# Design review: a nanobody against an archaeal transcription elongation factor

The target was a transcription elongation factor from Candidatus Bathyarchaeota archaeon.

Target sequence, possibly a single domain: MEGMGRRRRRKTVKRVVRILPKVFPCIICGRRSVSVNIDKNRGVATVICSSCGARGEVEVKPYMTIVDAYGAWTDLVYSGKLNIEGVGRI

Starting nanobody, numbered sequentially along the chain: QVQLQESGGGLVQAGGSLRLSCAASGNTSSIDGNGWYRQAPGKEREFVAGIIRRFTLYADSVKGRFTISRDNAKNTVYLQMNSLKPEDTAVYYCAAMSLRLAEMYWGQGTQVTVSS

Computed backbone of the complex, before any changes:
């Protein structure tokens, strides 16, 4: 009885469990249109702004969240390790 | 939960200089970086300069003329604008970014007008 109830509740919980993707502000255009996708099999995250096209990939550790990946990408852009058209350091 | 107030805008002749200030208040410990953006009439808002930790980033159109800096003790970011051109005429907006909270905060803007 517990197993049957658990299986049905697990199905319901799986259907209800929602991890909404976070949309982040773009460090370049300022619009909230940046998405982060982590490929755990490859250990990389892809960061893309759908408004201005700014994008990059960053290496990620297993414990990193999409917020951590967004921060890592931002650091690489500002430190000059990832280039974005029309901007740079002086 | 972060408030930003720009100051220092005004009217200046081409070739002149202005220094913009942006004072932050509220939850300032959440701020990871600061930036300046501008919007000219009929144009989209565009990135001018940004600073995160010790690194700075500039739009190509302002490199060598503008300098962003930050005074952490005052929670204030500055934009020193030299060799101003009529094309620099715009409303300048200060921004603050919290990477952890995934938030960007905006000031109300300050007008910079560069006459020929």
């Amino acid at each position: 009885m517990e197993g049957m109830g658990r299986r049905r509740r697990r199905k319901t919980v799986k259907r209800v469990v929602r991890i909404l993707p976070k949309v982040f502000p773009c460090i370049i255009c300022g619009r909230r249109s940046v998405s982060v996708n982590i490929d755990k099999n490859r250990g990389v995250a892809t960061v893309i702004c759908s408004s201005c096209g700014a994008r990059g990939e960053v290496e990620v550790k297993p414990y990193m969240t999409i917020v951590d990946a967004y921060g890592a990408w931002t650091d690489l852009v500002y430190s000059g390790k990832l280039n974005i058209e029309g901007v740079g350091r002086i | 939960q972060v408030q930003l107030q720009e100051s220092g805008g005004g009217l200046v002749q081409a070739g002149g200089s202005l220094r913009l200030s942006c004072a932050a208040s509220g939850n300032t410990s959440s701020i990871d970086g600061n930036g300046w953006y501008r919007q000219a009439p009929g144009k989209e808002r565009e990135f001018v300069a940004g600073i995160i930790r010790r690194f700075t980033l500039y739009a190509d159109s302002v490199k060598g003329r503008f300098t962003i800096s930050r005074d952490n003790a005052k929670n204030t970011v500055y934009l020193q604008m030299n060799s101003l051109k009529p094309e620099d005429t715009a409303v300048y907006y200060c921004a603050a970014m919290s990477l952890r909270l995934a938030e960007m905060y905006w000031g109300q803007g300050t007008q910079v007008t560069v006459s020929s």

Every structure and every effect on binding described here came from computation, and none was measured in an experiment.

## 1. Y58I

Y58, in the nanobody's CDR2, formed a backbone-to-backbone hydrogen bond with target G88 and lay against target I90. Replacing it with isoleucine left predicted binding about the same, so the starting design remained the reference, the best design so far.

I58 kept both interactions. Nearby, binder K63 gained a hydrogen bond to the backbone of target R89, while a few packing contacts disappeared. The aromatic ring was probably dispensable, since the hydrogen bond used the main chain and isoleucine still offered a nonpolar surface.

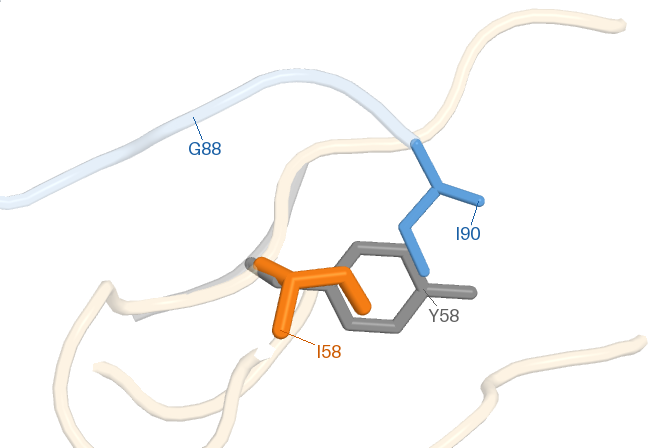
Y58I beside target G88 and I90, with the old side chain in gray, the new one in orange and target residues in blue. Each close-up shows one of several predicted models, with close polar atoms joined by dashes; the description keeps to bonds found in a majority of the models.

## 2. G33P

G33, in CDR1, had no steady contact with the target. Proline here was predicted to strengthen binding, and this mutant became the reference.

P33 rested against target Y78. Binder Y37 also gained packing and a hydrogen bond to the backbone at target I28, and binder L57 reached target I90, although contacts with target V87 and R89 were lost. Proline probably helped by placing a compact nonpolar ring beside the tyrosine, and its restricted backbone may have steadied the loop.

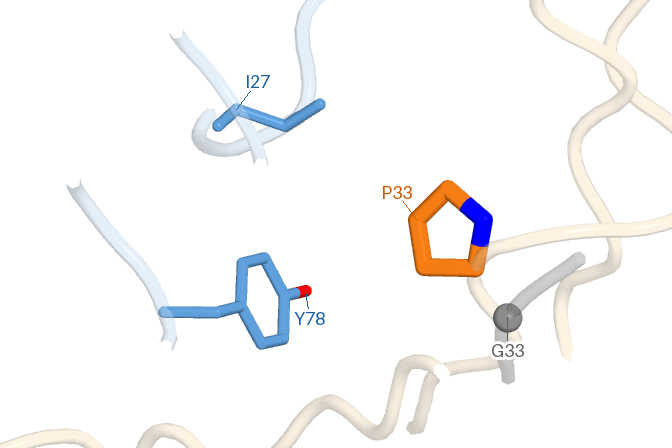
G33P with target I27 and Y78.

## 3. A102V

In CDR3, A102 sat against target F24 and hydrogen-bonded through its backbone to target R32. Predicted binding was far weaker with valine, and the change was dropped.

V102 preserved both local interactions, and binder M97 gained target Y70. However, binder Y37 lost its hold on target I28, and binder L57 parted from target I90. The extra bulk may have nudged the nanobody enough to disturb distant contacts.

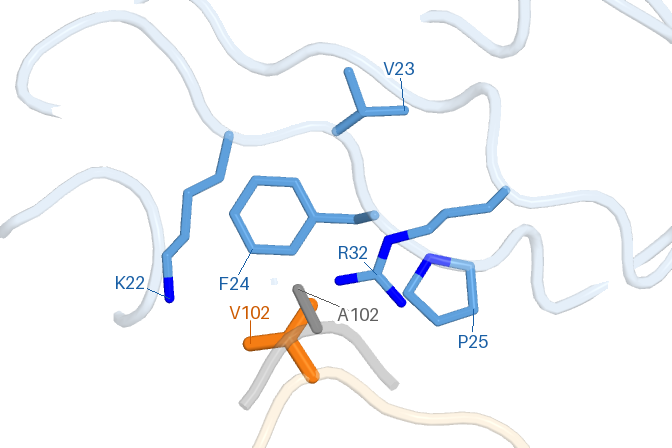
A102V among target K22, V23, F24, P25 and R32.

## 4. M97L

The CDR3 residue M97 lay across target P25 and I27. With leucine in its place, the modelled interface deteriorated, so the reference kept methionine.

L97 touched target P25 but no longer I27. Binder Y37 shifted its packing from target I28 to I27 and lost its hydrogen bond to I28, which bonded to the backbone of binder F47 instead. Binder P33 also lost target Y78. Branched leucine probably could not match the reach of the longer, more flexible methionine.

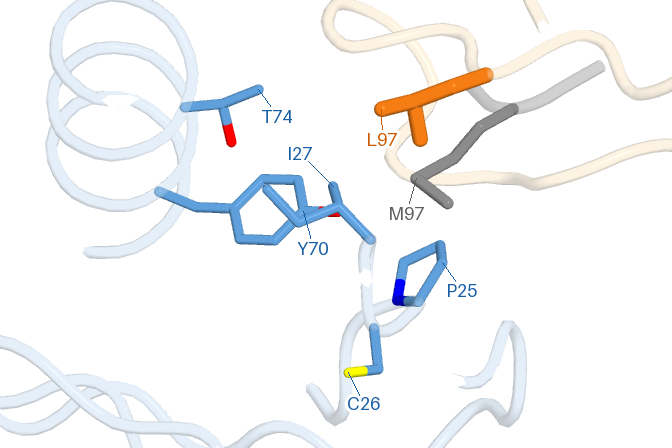
M97L with target P25, C26, I27, Y70 and T74.

## 5. G50Y

G50, in CDR2, only grazed target Y78. The change to tyrosine was computed to be highly unfavorable and was not kept.

The model could not place this mutant on the target with confidence, so its contacts could not be interpreted. One possibility is that the space beside the glycine was too tight for a large side chain.

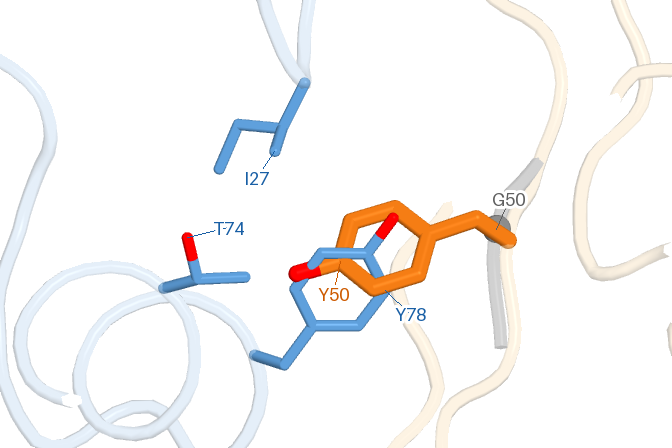
G50Y laid onto the reference's pose, with target I27, T74 and Y78.

## 6. F55N

F55, also in CDR2, leaned on Y78 and S79 in a target helix. Asparagine made the nanobody more likely to bind, by the model, and G33P+F55N became the reference.

N55 touched the same residues, so the contacts did not explain the gain. A smaller, polar side chain may have suited the hydroxyl-bearing tyrosine and serine better than a phenyl ring did.

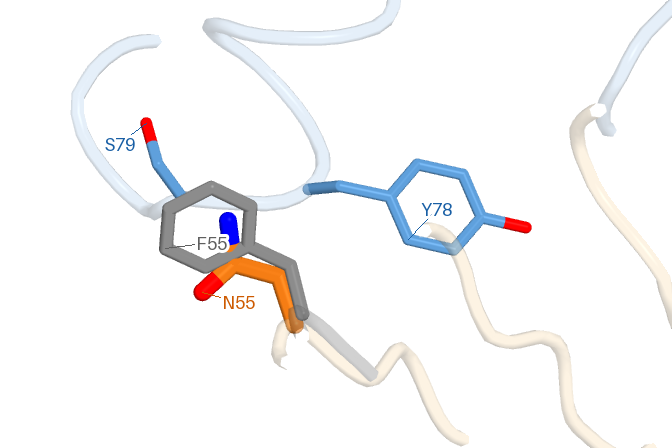
F55N next to target Y78 and S79.

## 7. M97L

This change was repeated on the new reference, where binder M97 still contacted target P25 and I27. It was again predicted to weaken binding and was set aside.

As before, L97 retained only target P25, binder P33 lost target Y78, and binder Y37 gave up target I28. New packing and a backbone hydrogen bond between binder F47 and target I28 apparently did not compensate. The repeat supported the idea that methionine's shape mattered, beyond its nonpolar character.

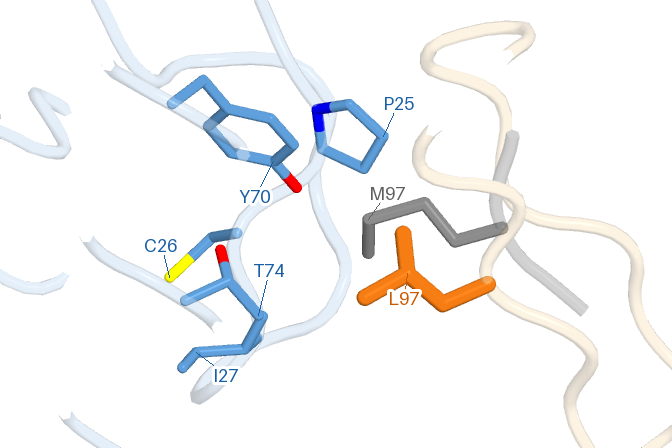
M97L in the G33P+F55N background, with target P25, C26, I27, Y70 and T74.

## 8. A102W

Binder A102 now nestled against target K22 and F24, with its backbone still bonded to target R32. The modelled interface deteriorated sharply with tryptophan, and alanine stayed.

W102 reached target P21, F24 and V67 and kept the backbone bond, but the nanobody shifted on the target. Binder P33 lost target Y78, and binder L57 and D60 lost their interactions with target I90. Making room for the large ring seemed to cost the fit elsewhere.

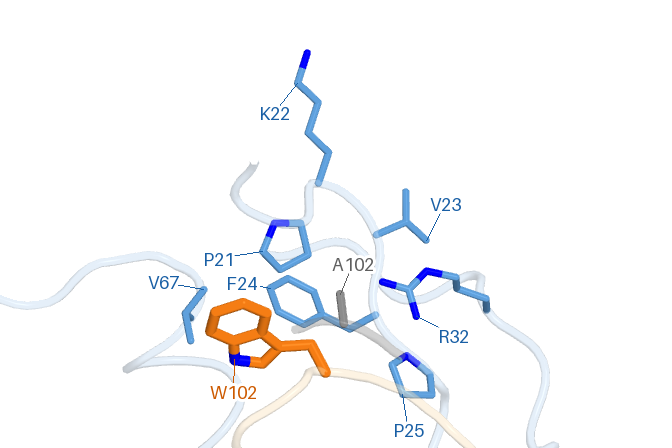
A102W among target P21, K22, V23, F24, P25, R32 and V67.

## 9. G50L

This mutant put leucine at binder G50, which had only marginal contact with target Y78. Predicted binding was much weaker, and the reference stood.

L50 met target I27, and binder M104 gained target G30. However, the salt bridges from binder E44 to target R31 and from binder R53 to target D75 were lost, as was the contact of binder N55 with target S79. Together with the tyrosine result, this suggested that bulk here acted as a wedge between the proteins.

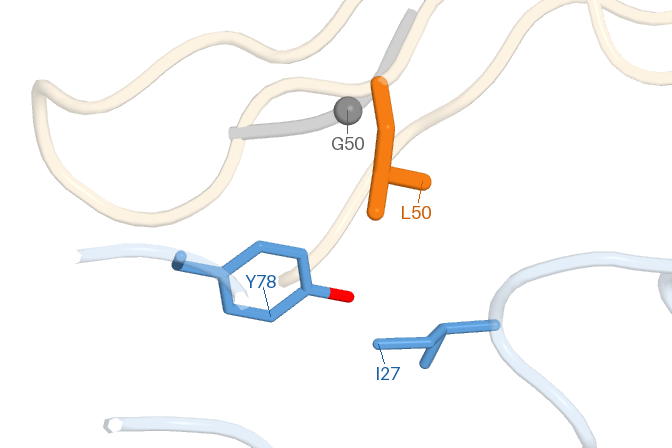
G50L with target I27 and Y78.

## 10. L99V

L99, in CDR3, rested on Y70 and T74 of the target helix. Shortening it to valine was computed to be roughly neutral, and leucine was retained.

V99 kept target Y70 but fell short of T74. That contact therefore seemed to contribute little.

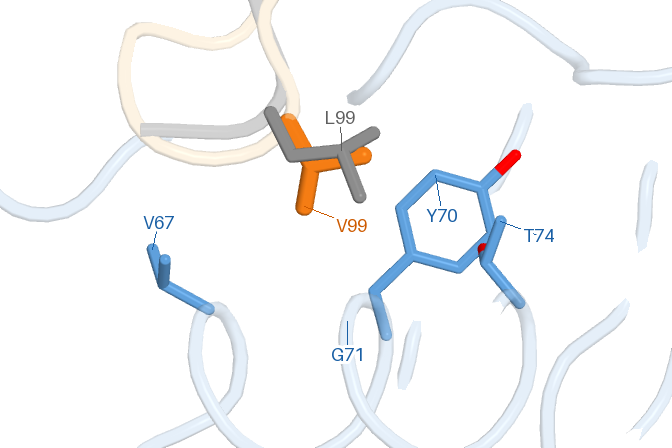
L99V facing target V67, Y70, G71 and T74.

## 11. A59L

A59, in CDR2, only brushed target I90. By the model, the leucine mutant was about as likely to bind as the reference, which it did not replace.

L59 made only glancing contact with target R89 and I90, while the backbone hydrogen bond of binder D60 moved from target I90 to R89. The added nonpolar surface probably stayed too exposed to help.

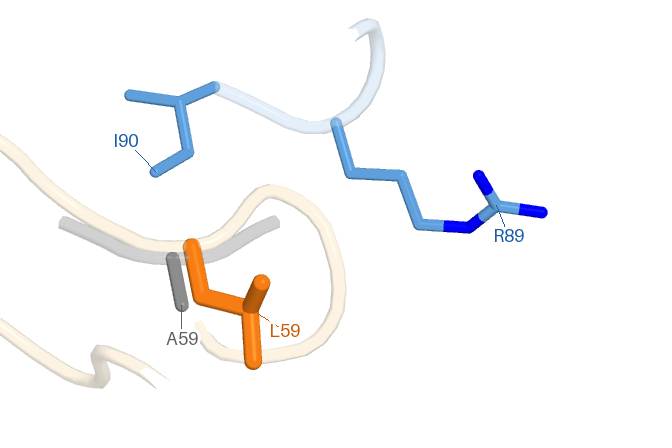
A59L near target R89 and I90.

## 12. A102V

Valine was tried again at binder A102, which touched target K22 and F24 and bonded to target R32. The change was predicted to weaken binding greatly and was discarded.

V102 contacted target P21, F24 and P25 and kept the backbone bond, and binder F47, M97 and M104 gained contacts too. Yet binder Y37 again lost target I28, and binder L57 lost target I90. The new contacts apparently could not make up for a disturbed fit.

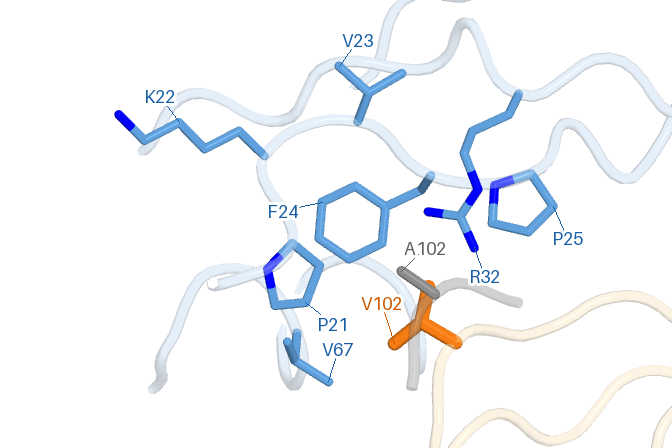
A102V with target P21, K22, V23, F24, P25, R32 and V67.

## 13. L57G

In CDR2, L57 bridged target Y78 and I90. Removing its side chain made the nanobody far less likely to bind, by the model, so leucine stayed.

G57 scarcely reached target Y78. Binder F47 picked up target I28 and Y78, but binder Y37 lost its hydrogen bond to target I28 and its packing against C29 and G30. Leucine probably filled a nonpolar gap and helped keep the neighboring framework seated.

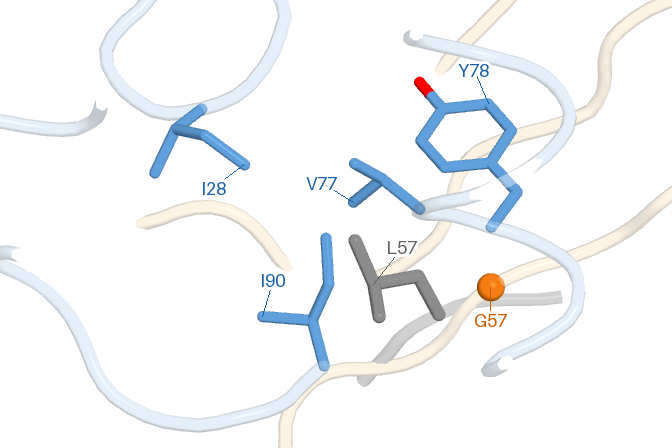
L57G with target I28, V77, Y78 and I90.

## 14. E103Y

E103, in CDR3, had formed a salt bridge with target R32 in the starting design, but in the reference it only skimmed target P25 and R32. Tyrosine made little difference to predicted binding and was not adopted.

Y103 had just a faint contact with target P25. Neither side chain appeared to contribute much in this pose.

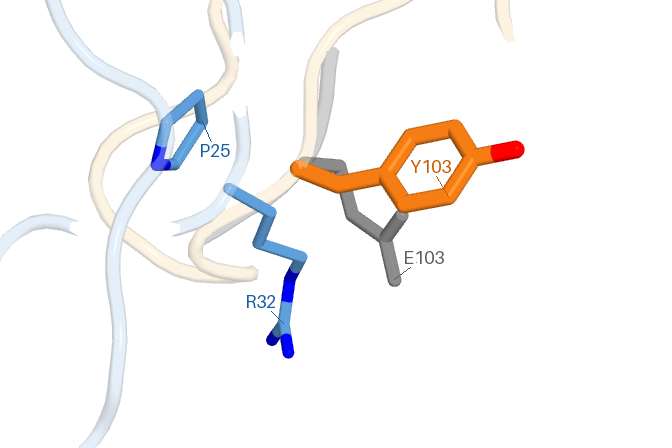
E103Y beside target P25 and R32.

## 15. A102L

Leucine replaced binder A102, the neighbor of target K22 and F24 and hydrogen-bond partner of target R32. This was computed to be strongly unfavorable, leaving the reference in place.

L102 maintained all of those interactions, but binder Y37 lost its packing and hydrogen bond at target I28, which binder F47 now touched. Valine, tryptophan and leucine differ in shape, so their shared outcome pointed to size as the likely problem.

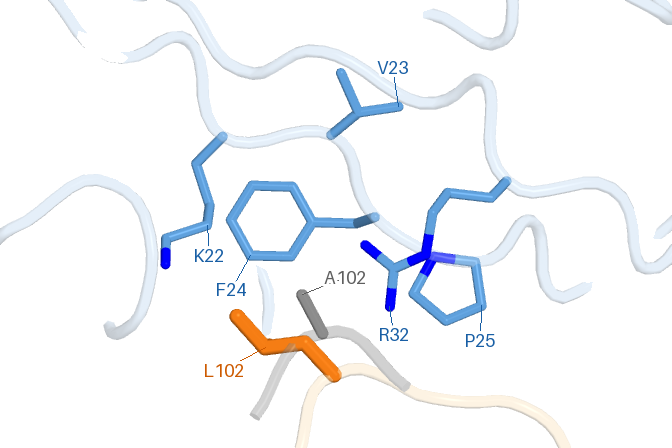
A102L among target K22, V23, F24, P25 and R32.

## 16. R100M

R100, in CDR3, lay at the fringe of target K22 and V67. With methionine, the modelled interface neither improved nor deteriorated appreciably, and arginine was kept.

M100 only grazed target P21 and V67. The position was probably too loosely engaged for its charge to matter.

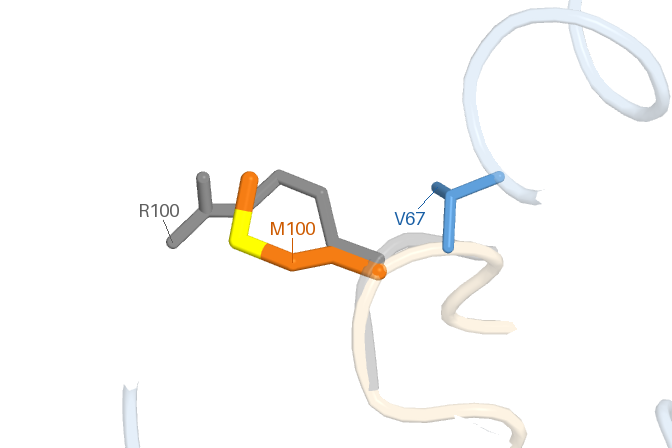
R100M near target V67.

## 17. N55D

Binder N55 sat against target Y78 and S79. Predicted binding held about steady with aspartate, so the reference kept asparagine.

D55 made the same contacts. The two residues are similar in size and shape, which suggested that this site accepted a small polar group with or without a negative charge.

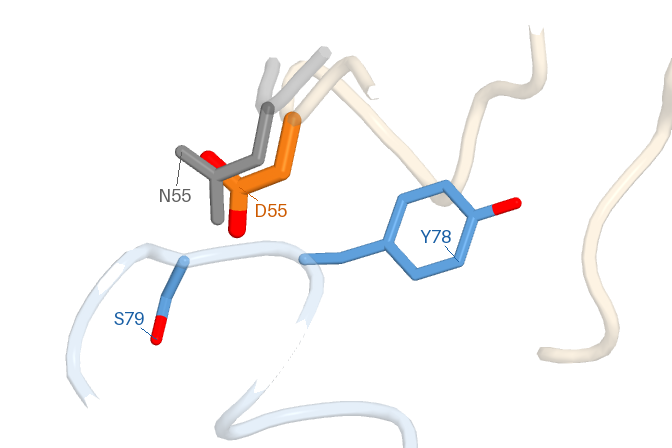
N55D next to target Y78 and S79.

## 18. A59V

Binder A59, in slight contact with target I90, was changed to valine. The change was computed to be essentially neutral and was not carried forward.

V59 merely brushed target R89 and I90. As with leucine, the backbone bond of binder D60 switched from target I90 to R89, and here binder F47 also gained target I28. The position seemed to have room for larger side chains but little for them to grip.

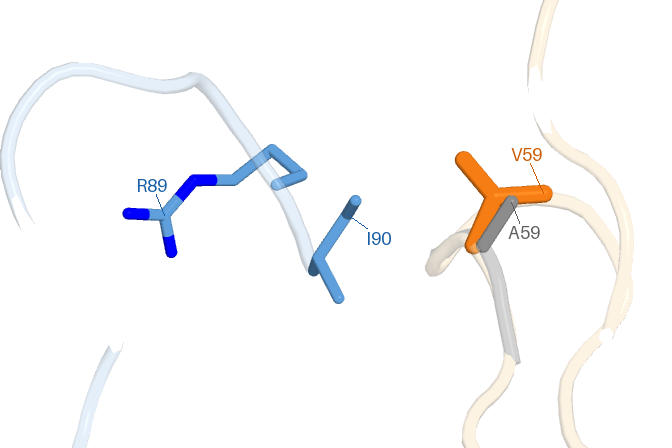
A59V near target R89 and I90.

## The final design and what the predictions favored

The best design was G33P+F55N. Its predicted binding was far stronger than that of the starting nanobody, and its interface was modelled with confidence.

Final sequence: QVQLQESGGGLVQAGGSLRLSCAASGNTSSIDPNGWYRQAPGKEREFVAGIIRRNTLYADSVKGRFTISRDNAKNTVYLQMNSLKPEDTAVYYCAAMSLRLAEMYWGQGTQVTVSS

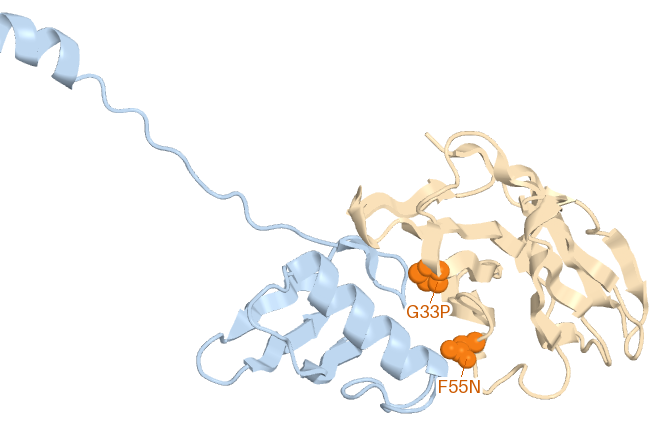
The whole final complex, with the target in pale blue, the nanobody in pale orange and the side chains of P33 and N55 as orange spheres.

The predictions favored a binder that surrounded target Y78 with a compact proline at position 33, nonpolar I52 and L57, and a small polar residue, asparagine or aspartate, at 55. Along target P25 to G30, they favored flexible methionine over leucine at binder position 97, with binder Y37 hydrogen-bonded to the backbone of target I27 and I28. Loss of the I28 bond recurred among mutants with weaker predicted binding. Salt bridges from binder E44 to target R31 and from binder R53 to target D75 also featured in the final interface, although these binder residues, like Y37 and I52, were never changed to test their value.

Binder positions 58, 59, 99, 100 and 103 tolerated the changes tried, without predicted gain. The changes most disfavored by the model were removing the L57 side chain and enlarging G50 or A102. Those two binder positions were best left small, even where a larger side chain made new contacts.